# Reading a minibinder's interface with a HigA antidote protein

The target is an addiction module antidote protein of the HigA family, from Paenibacillus, or possibly one domain of it. The binder is a 73-residue minibinder with three helices.

Target sequence: MSLSNQYKAGVAIPPGETIQEVIEDREITVIQLAKGIELHEELTKGLLTGKVRITPDIANRLEQFLEIGHSFWLNLERNYNETLLRLWDQNMAVNGGEGAE

Starting binder: MSEFSKIMKDIDEKLEQLMAAPDEDLEKEAEVQRQEFIERHKGSSLSKSTWKLLLKIFLRMQMQVLNAKALKQ

Folding the sequences together gives this model.
Amino acid sequence: MSLSNQYKAGVAIPPGETIQEVIEDREITVIQLAKGIELHEELTKGLLTGKVRITPDIANRLEQFLEIGHSFWLNLERNYNETLLRLWDQNMAVNGGEGAE
Amino acid sequence: MSEFSKIMKDIDEKLEQLMAAPDEDLEKEAEVQRQEFIERHKGSSLSKSTWKLLLKIFLRMQMQVLNAKALKQ
């Protein structure tokens, strides 16, 4: 039935990686990003590394500064979190047998 | 809205469509989307590097959706 045989690639791509790629393409520094979205540099670095989630407020700030719609950022965050949860659930089921290193 | 932003919006809409697609059609729908995306934005005014970035983002997001849906729980 399932066509793909549930590839377990384990790929969860944090939205911060996409933000980082965009600013690199536009030659915007992290400091310039922080100023543009009006967040402290530490919080901005957390966004880029995935330690700070994209809230609706942050998504709106990203839209205003980068001209990329807030719904895109929220969808990225949602898909990332859903992938993490499914990978965690999958790992729990597989760990019933504890894999070798 | 900039050309970059318009293409990002197209990516977002296509991903929502893919997430809503029936499981049995996922790979076919993803292939159709890839062809349409390239054709629609081929010849855009964006630089070659920016175009490659947008294509990379699109393909990465498609893979993320396909992986998420394939991991049924």
């Amino acid at each position: 039935m399932s066509l793909s045989n549930q590839y377990k690639a384990g790929v969860a791509i944090p939205p911060g990686e996409t933000i980082q790629e965009v600013i690199e393409d536009r030659e915007i520094t992290v400091i310039q990003l922080a100023k543009g979205i009006e967040l402290h540099e530490e919080l901005t670095k957390g966004l880029l590394t995935g330690k700070v989630r994209i809230t609706p407020d942050i998504a709106n700030r990203l839209e205003q500064f980068l001209e990329i719609g807030h719904s895109f950022w929220l969808n990225l965050e949602r898909n990332y979190n859903e992938t993490l949860l499914r990978l965690w659930d999958q790992n729990m089921a597989v760990n019933g047998g504890e894999g070798a290193e | 809205m900039s050309e970059f932003s318009k293409i990002m919006k197209d990516i977002d809409e296509k991903l929502e469509q893919l997430m809503a697609a029936p499981d049995e059609d996922l790979e076919k729908e993803a292939e159709v989307q890839r062809q349409e995306f390239i054709e629609r934005h081929k010849g855009s005014s964006l630089s070659k590097s920016t175009w490659k970035l947008l294509l990379k983002i699109f393909l990465r997001m498609q893979m993320q959706v396909l992986n998420a849906k394939a991991l049924k729980q």

The target's site includes helical stretches at E17–R26 and S71–R86, with loop residues in S2–I13 and at E67 and I68. All structures and outcomes here are computed, not measured, so real binding may differ.

Each variant swaps binder residues in the reference, the best design so far. At first this is the starting binder, which has no reliably predicted placement on the target.

## The faces of helices 1 and 3

Problem: Does R60L improve the predicted fit with the target?

Solution: No, predicted binding worsens. The swap replaces a long, charged side chain in helix 3 with a hydrophobic one. Neither design docks convincingly, so contacts cannot explain the difference. R60 stays.

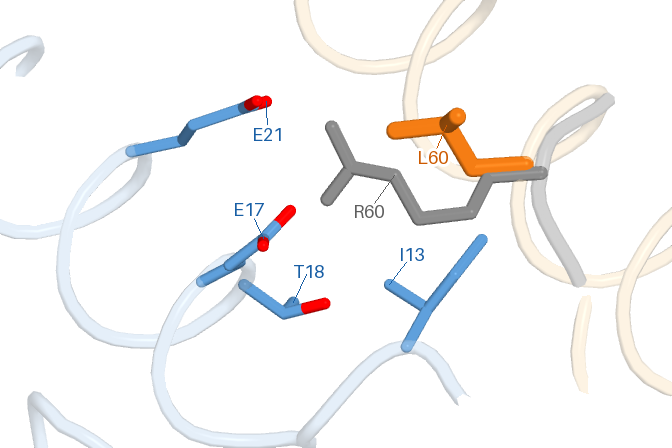
R60L near target I13, E17, T18 and E21, with the old side chain gray, the new one orange and target residues blue. The close-ups each come from a single predicted structure, whose polar contacts are dashed; the text goes by what most predictions agree on, which may be fewer bonds.

Problem: With L15Q, is predicted binding tightened or loosened?

Solution: Tightened greatly, by the look of it. The binder now has a defined placement, with Q15 in helix 1 resting against target N75 and hydrogen-bonding to target N79 and the L76 backbone. An amide probably suits this polar patch because it can donate and accept hydrogen bonds, which leucine's side chain cannot. This variant becomes the reference.

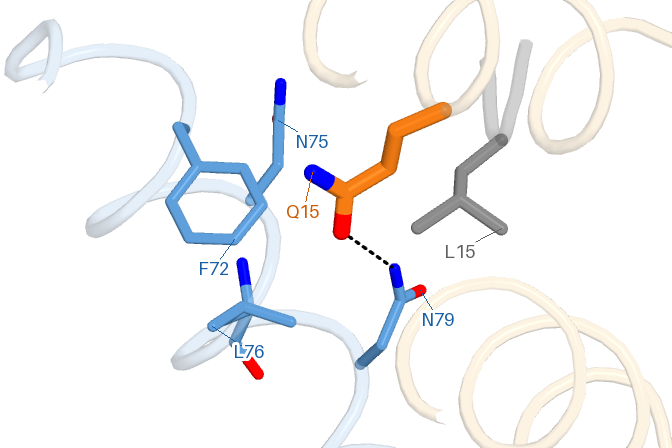
L15Q with target F72, N75, L76 and N79.

Problem: Is E16R+M63L expected to enhance or reduce affinity?

Solution: Neither. In helix 1, E16 hydrogen-bonds to target N75, whereas arginine only grazes N75 and S71. In helix 3, leucine rests on target I13 as methionine does. Binder M61 gains contact with target L76, while binder T50 and R60 lose hydrogen bonds to target D25 and T18. These changes may offset each other, and the reference stays.

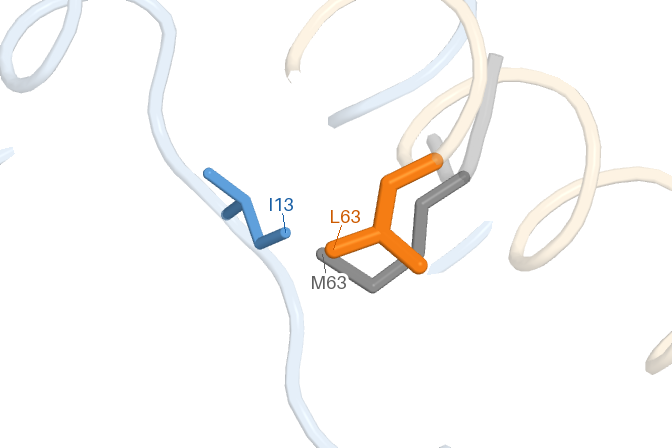
M63L beside target I13.

Problem: Which is predicted to bind more tightly, the F4A variant or the reference?

Solution: The reference, by far. F4, early in helix 1, lies against target I68, and alanine makes no lasting contact. Binder Q15 also loses its bond to the target L76 backbone. The ring probably provides a hydrophobic anchor that a methyl group is too short to supply.

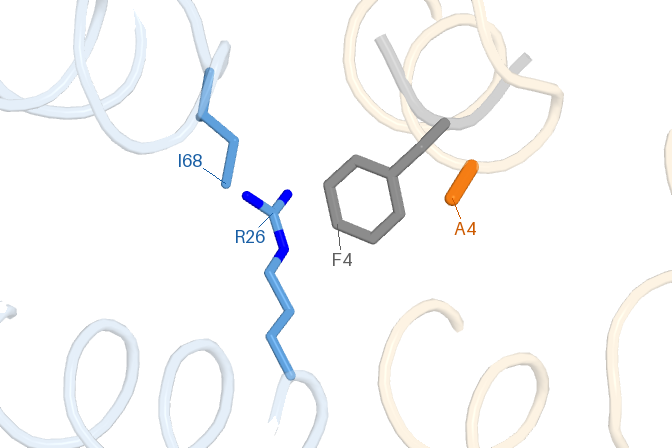
F4A with target R26 and I68.

## Along the middle of the interface

Problem: Does the Q64R+K69E variant lose predicted affinity?

Solution: Yes, a great deal. In helix 3, Q64 hydrogen-bonds to the target I13 backbone and touches target N79. Arginine keeps that bond and adds others to target T18 and the P14 backbone, while position 69 goes from no contact to brushing target R86. However, binder Q15 and T50 lose hydrogen bonds, and binder R60 leaves target I13. The larger arginine may displace its neighbours, but neither swap is tested alone.

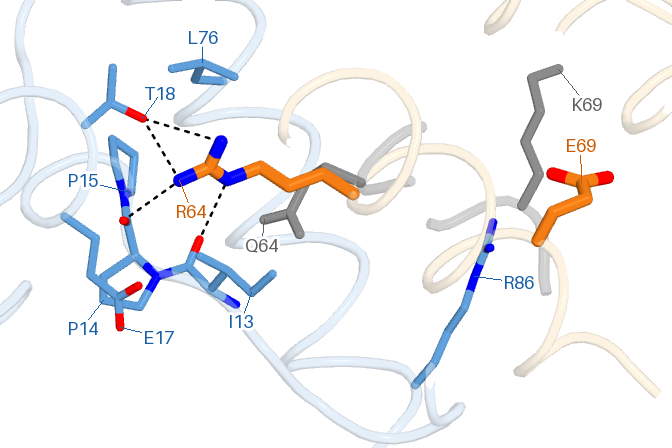
Q64R+K69E with target I13, P14, T18, L76 and R86.

Problem: Does L53I improve modelled complementarity?

Solution: No, predicted binding worsens sharply. L53 in helix 3 nestles against target E21, V22 and D25. Isoleucine loses V22, the hydrophobic member of that group, and binder R60 loses its bond to target T18. The two isomers differ in where they branch, so shape seems to matter here.

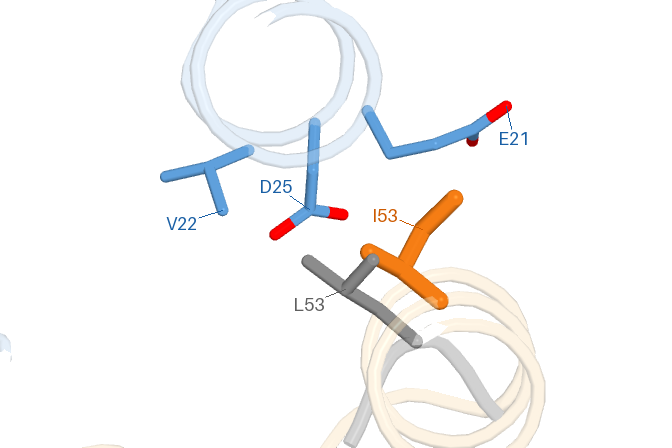
L53I with target E21, V22 and D25.

Problem: With M19V+T50K, does the model tighten or loosen binding?

Solution: It loosens binding greatly. M19 in helix 1 stretches across target N75, R78 and N79, while the shorter valine scarcely reaches N79. In helix 3, K50 replaces threonine's hydrogen bond to target D25 with a salt bridge. Binder D12 gains a bond to target N75, and binder R60 loses its bond to target T18. Lost packing may outweigh the new polar contacts, though either swap could be responsible.

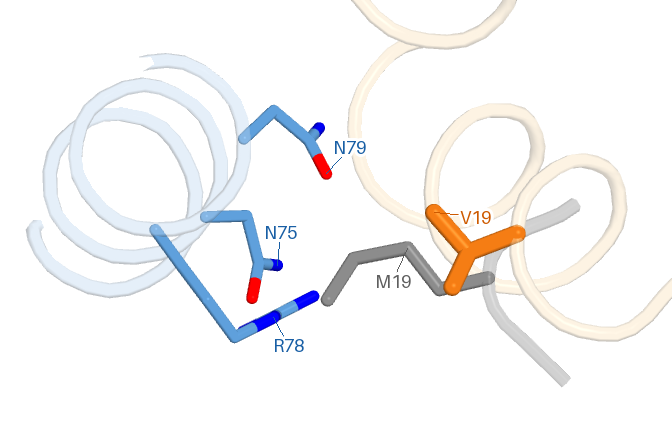
M19V with target N75, R78 and N79.

Problem: Is M19E expected to be affinity-enhancing or affinity-reducing?

Solution: Strongly reducing. Glutamate forms a salt bridge with target R78 and a hydrogen bond to target N79, but methionine's broad packing disappears. Nearby, binder Q15 and E16 lose their bonds to the target L76 backbone and N75. A charge pair must repay the cost of shedding water, and this patch seems to prefer a long, nonpolar cover.

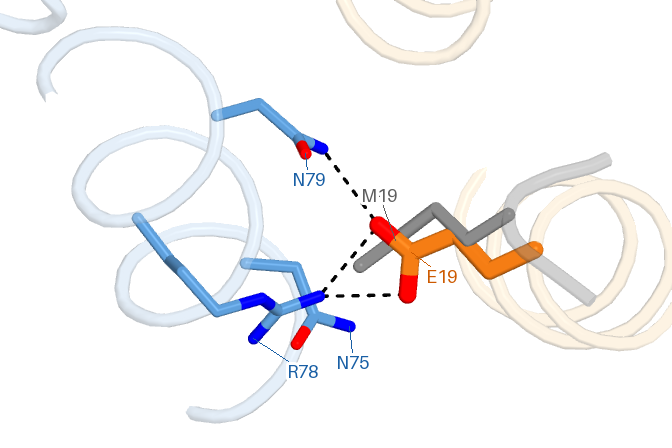
M19E with target N75, R78 and N79.

Problem: Between M19L+Q64S and the reference, which has the tighter predicted binding?

Solution: The reference, by a wide margin. Leucine at 19 only skims target N79. Serine at 64 hydrogen-bonds to N79 but gives up glutamine's bond to the target I13 backbone. Binder Q15, T50 and R60 also lose contacts. Both new side chains have less reach, a plausible cause, although their effects cannot be separated.

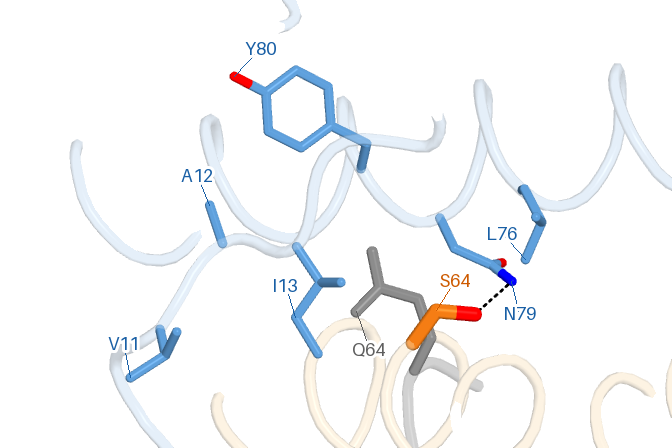
Q64S with target I13, L76, N79 and Y80.

## The start of helix 1 and the end of helix 3

Problem: Does the F4I variant lose affinity in the model?

Solution: Yes, heavily. With isoleucine replacing the ring that meets target I68, the binder no longer has a dependable placement. Hydrophobic character alone appears insufficient at this helix 1 position.

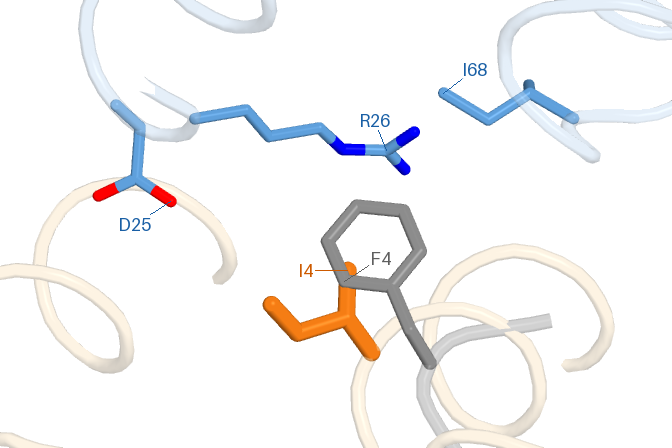
F4I with target D25, R26 and I68.

Problem: Does F4L improve the predicted fit?

Solution: No, modelled binding is much worse. Leucine misses target I68 and only brushes target R26, while binder Q15 and R60 lose bonds to the target L76 backbone and T18. Together with alanine and isoleucine, this suggests that position 4 needs phenylalanine's size or flat shape.

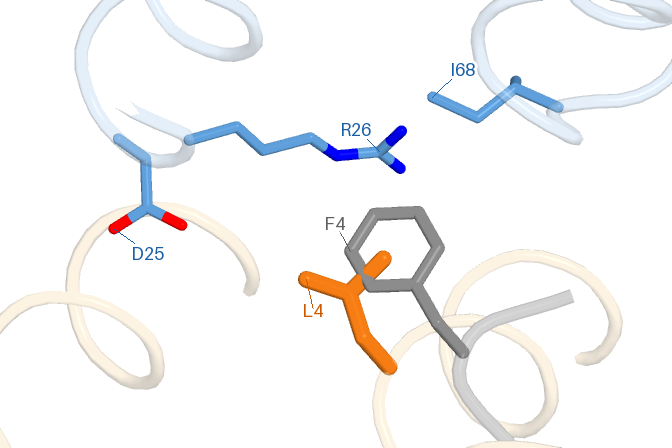
F4L with target D25, R26 and I68.

Problem: With M61E+Q64L, is binding expected to tighten or loosen?

Solution: To loosen greatly. In the reference's helix 3, M61 lightly touches target L76 and Q64 bonds to the target I13 backbone. The variant has no trustworthy docked arrangement. A charge beside a hydrophobic residue could be costly, as could removing a hydrogen-bonding amide, and the pair does not reveal which matters.

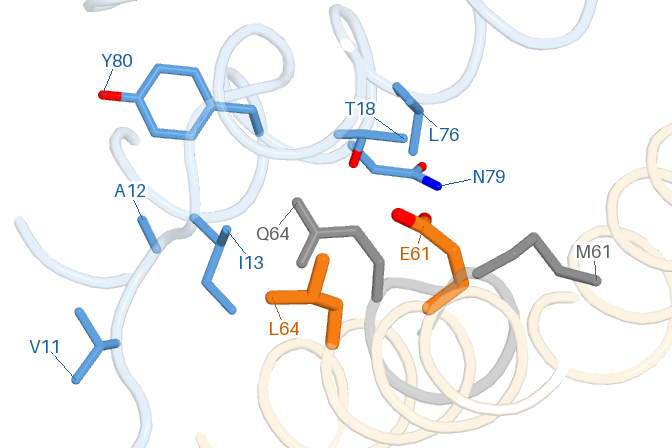
M61E+Q64L with target I13, T18, L76 and N79.

Problem: Is A68D+K69E expected to enhance or reduce affinity?

Solution: To reduce it markedly. A68, late in helix 3, sits against target N79 and E82, and its backbone bonds to target R86. Aspartate bonds to target T83 but brings a negative charge next to E82. Binder Q15 rearranges its contacts, and position 69 stays clear of the target in both designs. Repulsion is a plausible cause, though K69E may contribute.

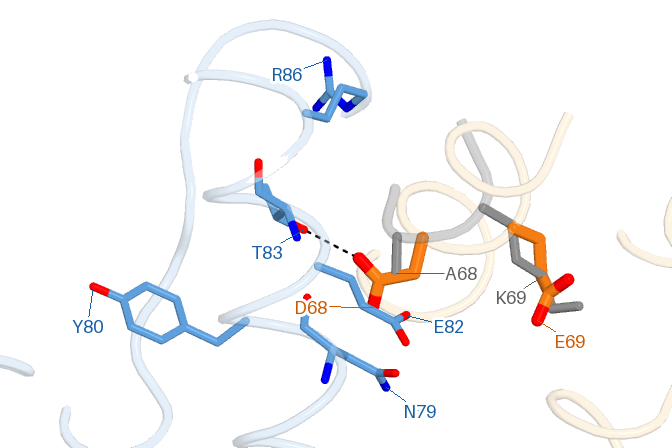
A68D+K69E with target N79, E82, T83 and R86.

## The target's N-terminal loop and the rim

Problem: Which binds more tightly in the model, S49K+M63A or the reference?

Solution: The S49K+M63A variant. Both swaps are in helix 3. Position 49 only grazes target D25 with either residue, while position 63 moves from target I13 to Y7. Binder L59 now meets target L3, and binder N67 touches target A9 and bonds to the G10 backbone. Closer engagement of this loop may explain the gain, but neither swap can be credited alone. Both are carried forward.

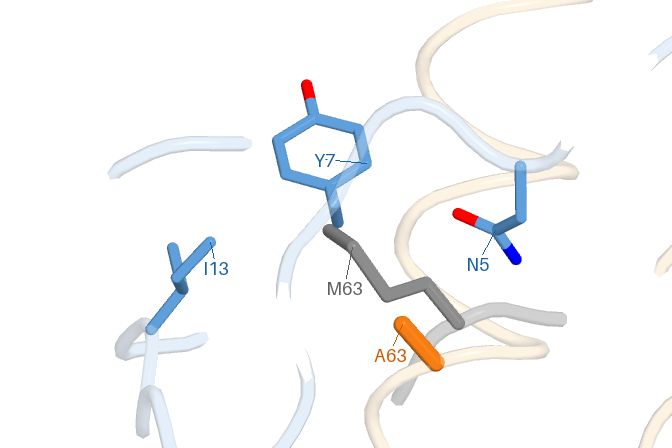
M63A with target N5, Y7 and I13.

Problem: Does the A70G+L71I variant lose predicted affinity?

Solution: No, it gains affinity in the model. In the binder's tail after helix 3, glycine brushes target R86 where alanine makes no contact, and isoleucine gives up leucine's packing against R86. Binder Q15 loses its bond to the target L76 backbone, and binder Q64 leaves target N79 and Y80. The contacts do not explain the gain. This variant becomes the reference.

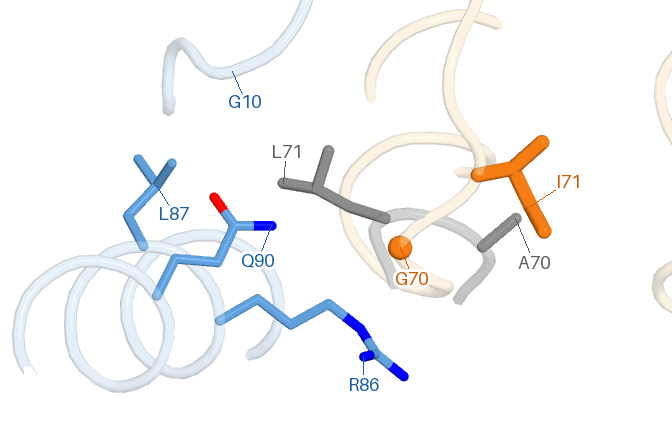
A70G+L71I with target G10, R86, L87 and Q90.

Problem: Does A63Y improve computed complementarity?

Solution: No, predicted binding is about the same. Tyrosine keeps alanine's contact with target Y7, adds K8 and I13, and bonds to the target backbone at K8 and V11. Meanwhile binder I38, R60 and N67 lose packing with target L3, Y7 and T83, respectively. The gains and losses may cancel, so this position has room for a large residue without needing one. A63 stays.

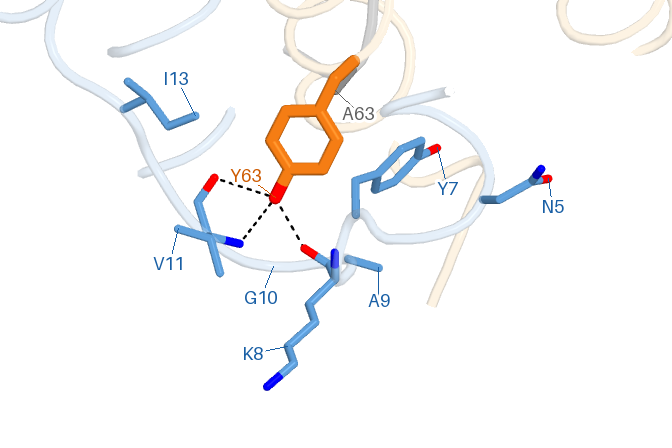
A63Y with target Y7, K8, V11 and I13.

Problem: With Q62F, is modelled binding tightened or loosened?

Solution: Seemingly neither. Q62 in helix 3 only skims target N5, and phenylalanine finds no stable partner. Binder Q15 regains its bond to the target L76 backbone, while binder I38 and N67 each lose a loop contact. Position 62 appears peripheral, and the reference stays.

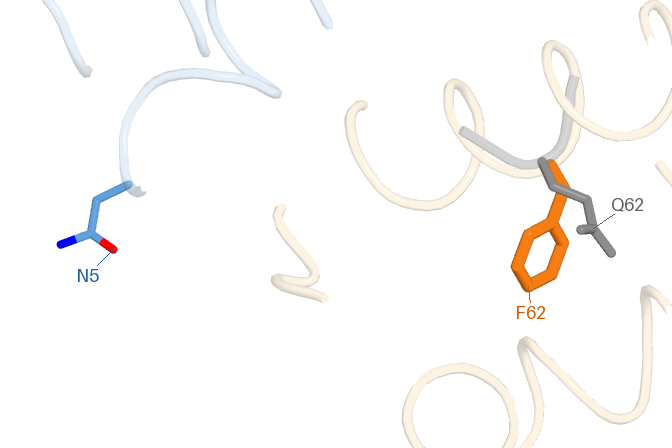
Q62F beside target N5.

Problem: Is E16K+M19L expected to be affinity-enhancing or affinity-reducing?

Solution: Reducing. In helix 1, lysine gives up E16's hydrogen bond to target N75, and leucine keeps methionine's contact with N75 but not with target N79. Binder I38 also leaves target L3. Since the earlier variant containing E16R is about neutral, suspicion leans toward M19L, though it is not isolated.

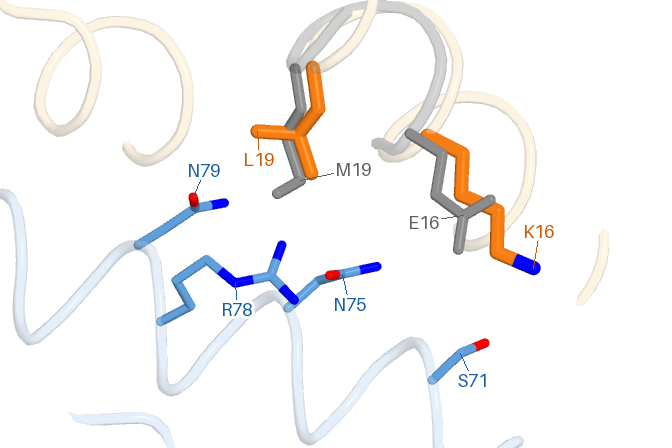
E16K+M19L with target S71, N75, R78 and N79.

Problem: Which is predicted to bind more tightly, E31I+K49P or the reference?

Solution: Neither; they look equivalent. E31 in helix 2 makes slight contact with target S2, which isoleucine loses. Proline at the start of helix 3 grazes target D25 as lysine does, and binder R60 loses packing with target Y7. Both swapped positions seem tolerant, suggesting that lysine's charge at 49 is dispensable. The reference stays.

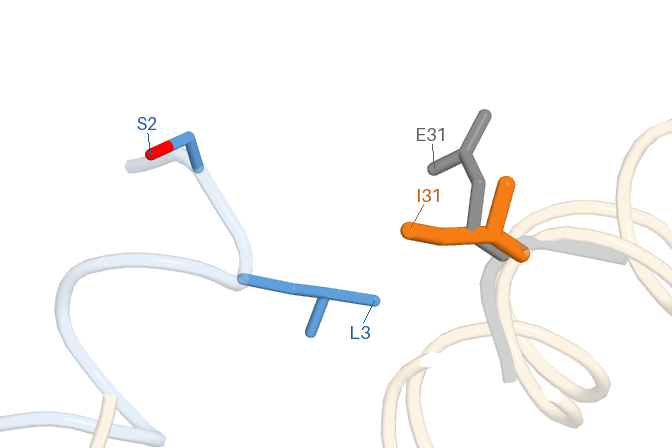
E31I with target S2 and L3.

## What this target wants from a binder

The best design carries L15Q+S49K+M63A+A70G+L71I. It has a confidently modelled interface and far better predicted binding than the start.

Final binder: MSEFSKIMKDIDEKQEQLMAAPDEDLEKEAEVQRQEFIERHKGSSLSKKTWKLLLKIFLRMQAQVLNAKGIKQ

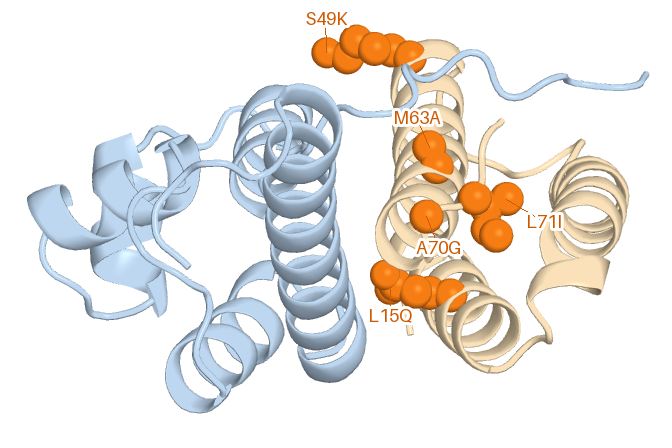
The final complex, with the target pale blue, the binder pale orange and side chains that differ from the start as orange spheres.

On helix 1, the predictions favor phenylalanine at 4 against target I68, glutamine at 15 bonding to target N79, and methionine at 19 across target N75 and N79. Binder M8, I11 and D12 also surround target F72, although no swap tests them.

On helix 3, they favor leucine at 53 beside target E21 and D25, and arginine at 60, which in the final model forms salt bridges with target E17 and E21. Paired swaps give less direct support for glutamine at 64, bonding to the target I13 backbone, and for a small, uncharged residue at 68. The target's N-terminal loop is held by binder R34, I38, L55, L59 and N67, among others, while binder positions 31, 49, 62 and 63 appear to allow variety.

The predictions argue against smaller aliphatic residues at 4, isoleucine at 53, shorter or charged residues at 19, and probably an acid beside target E82. They favor a new hydrogen bond or salt bridge only when the surrounding fit is preserved.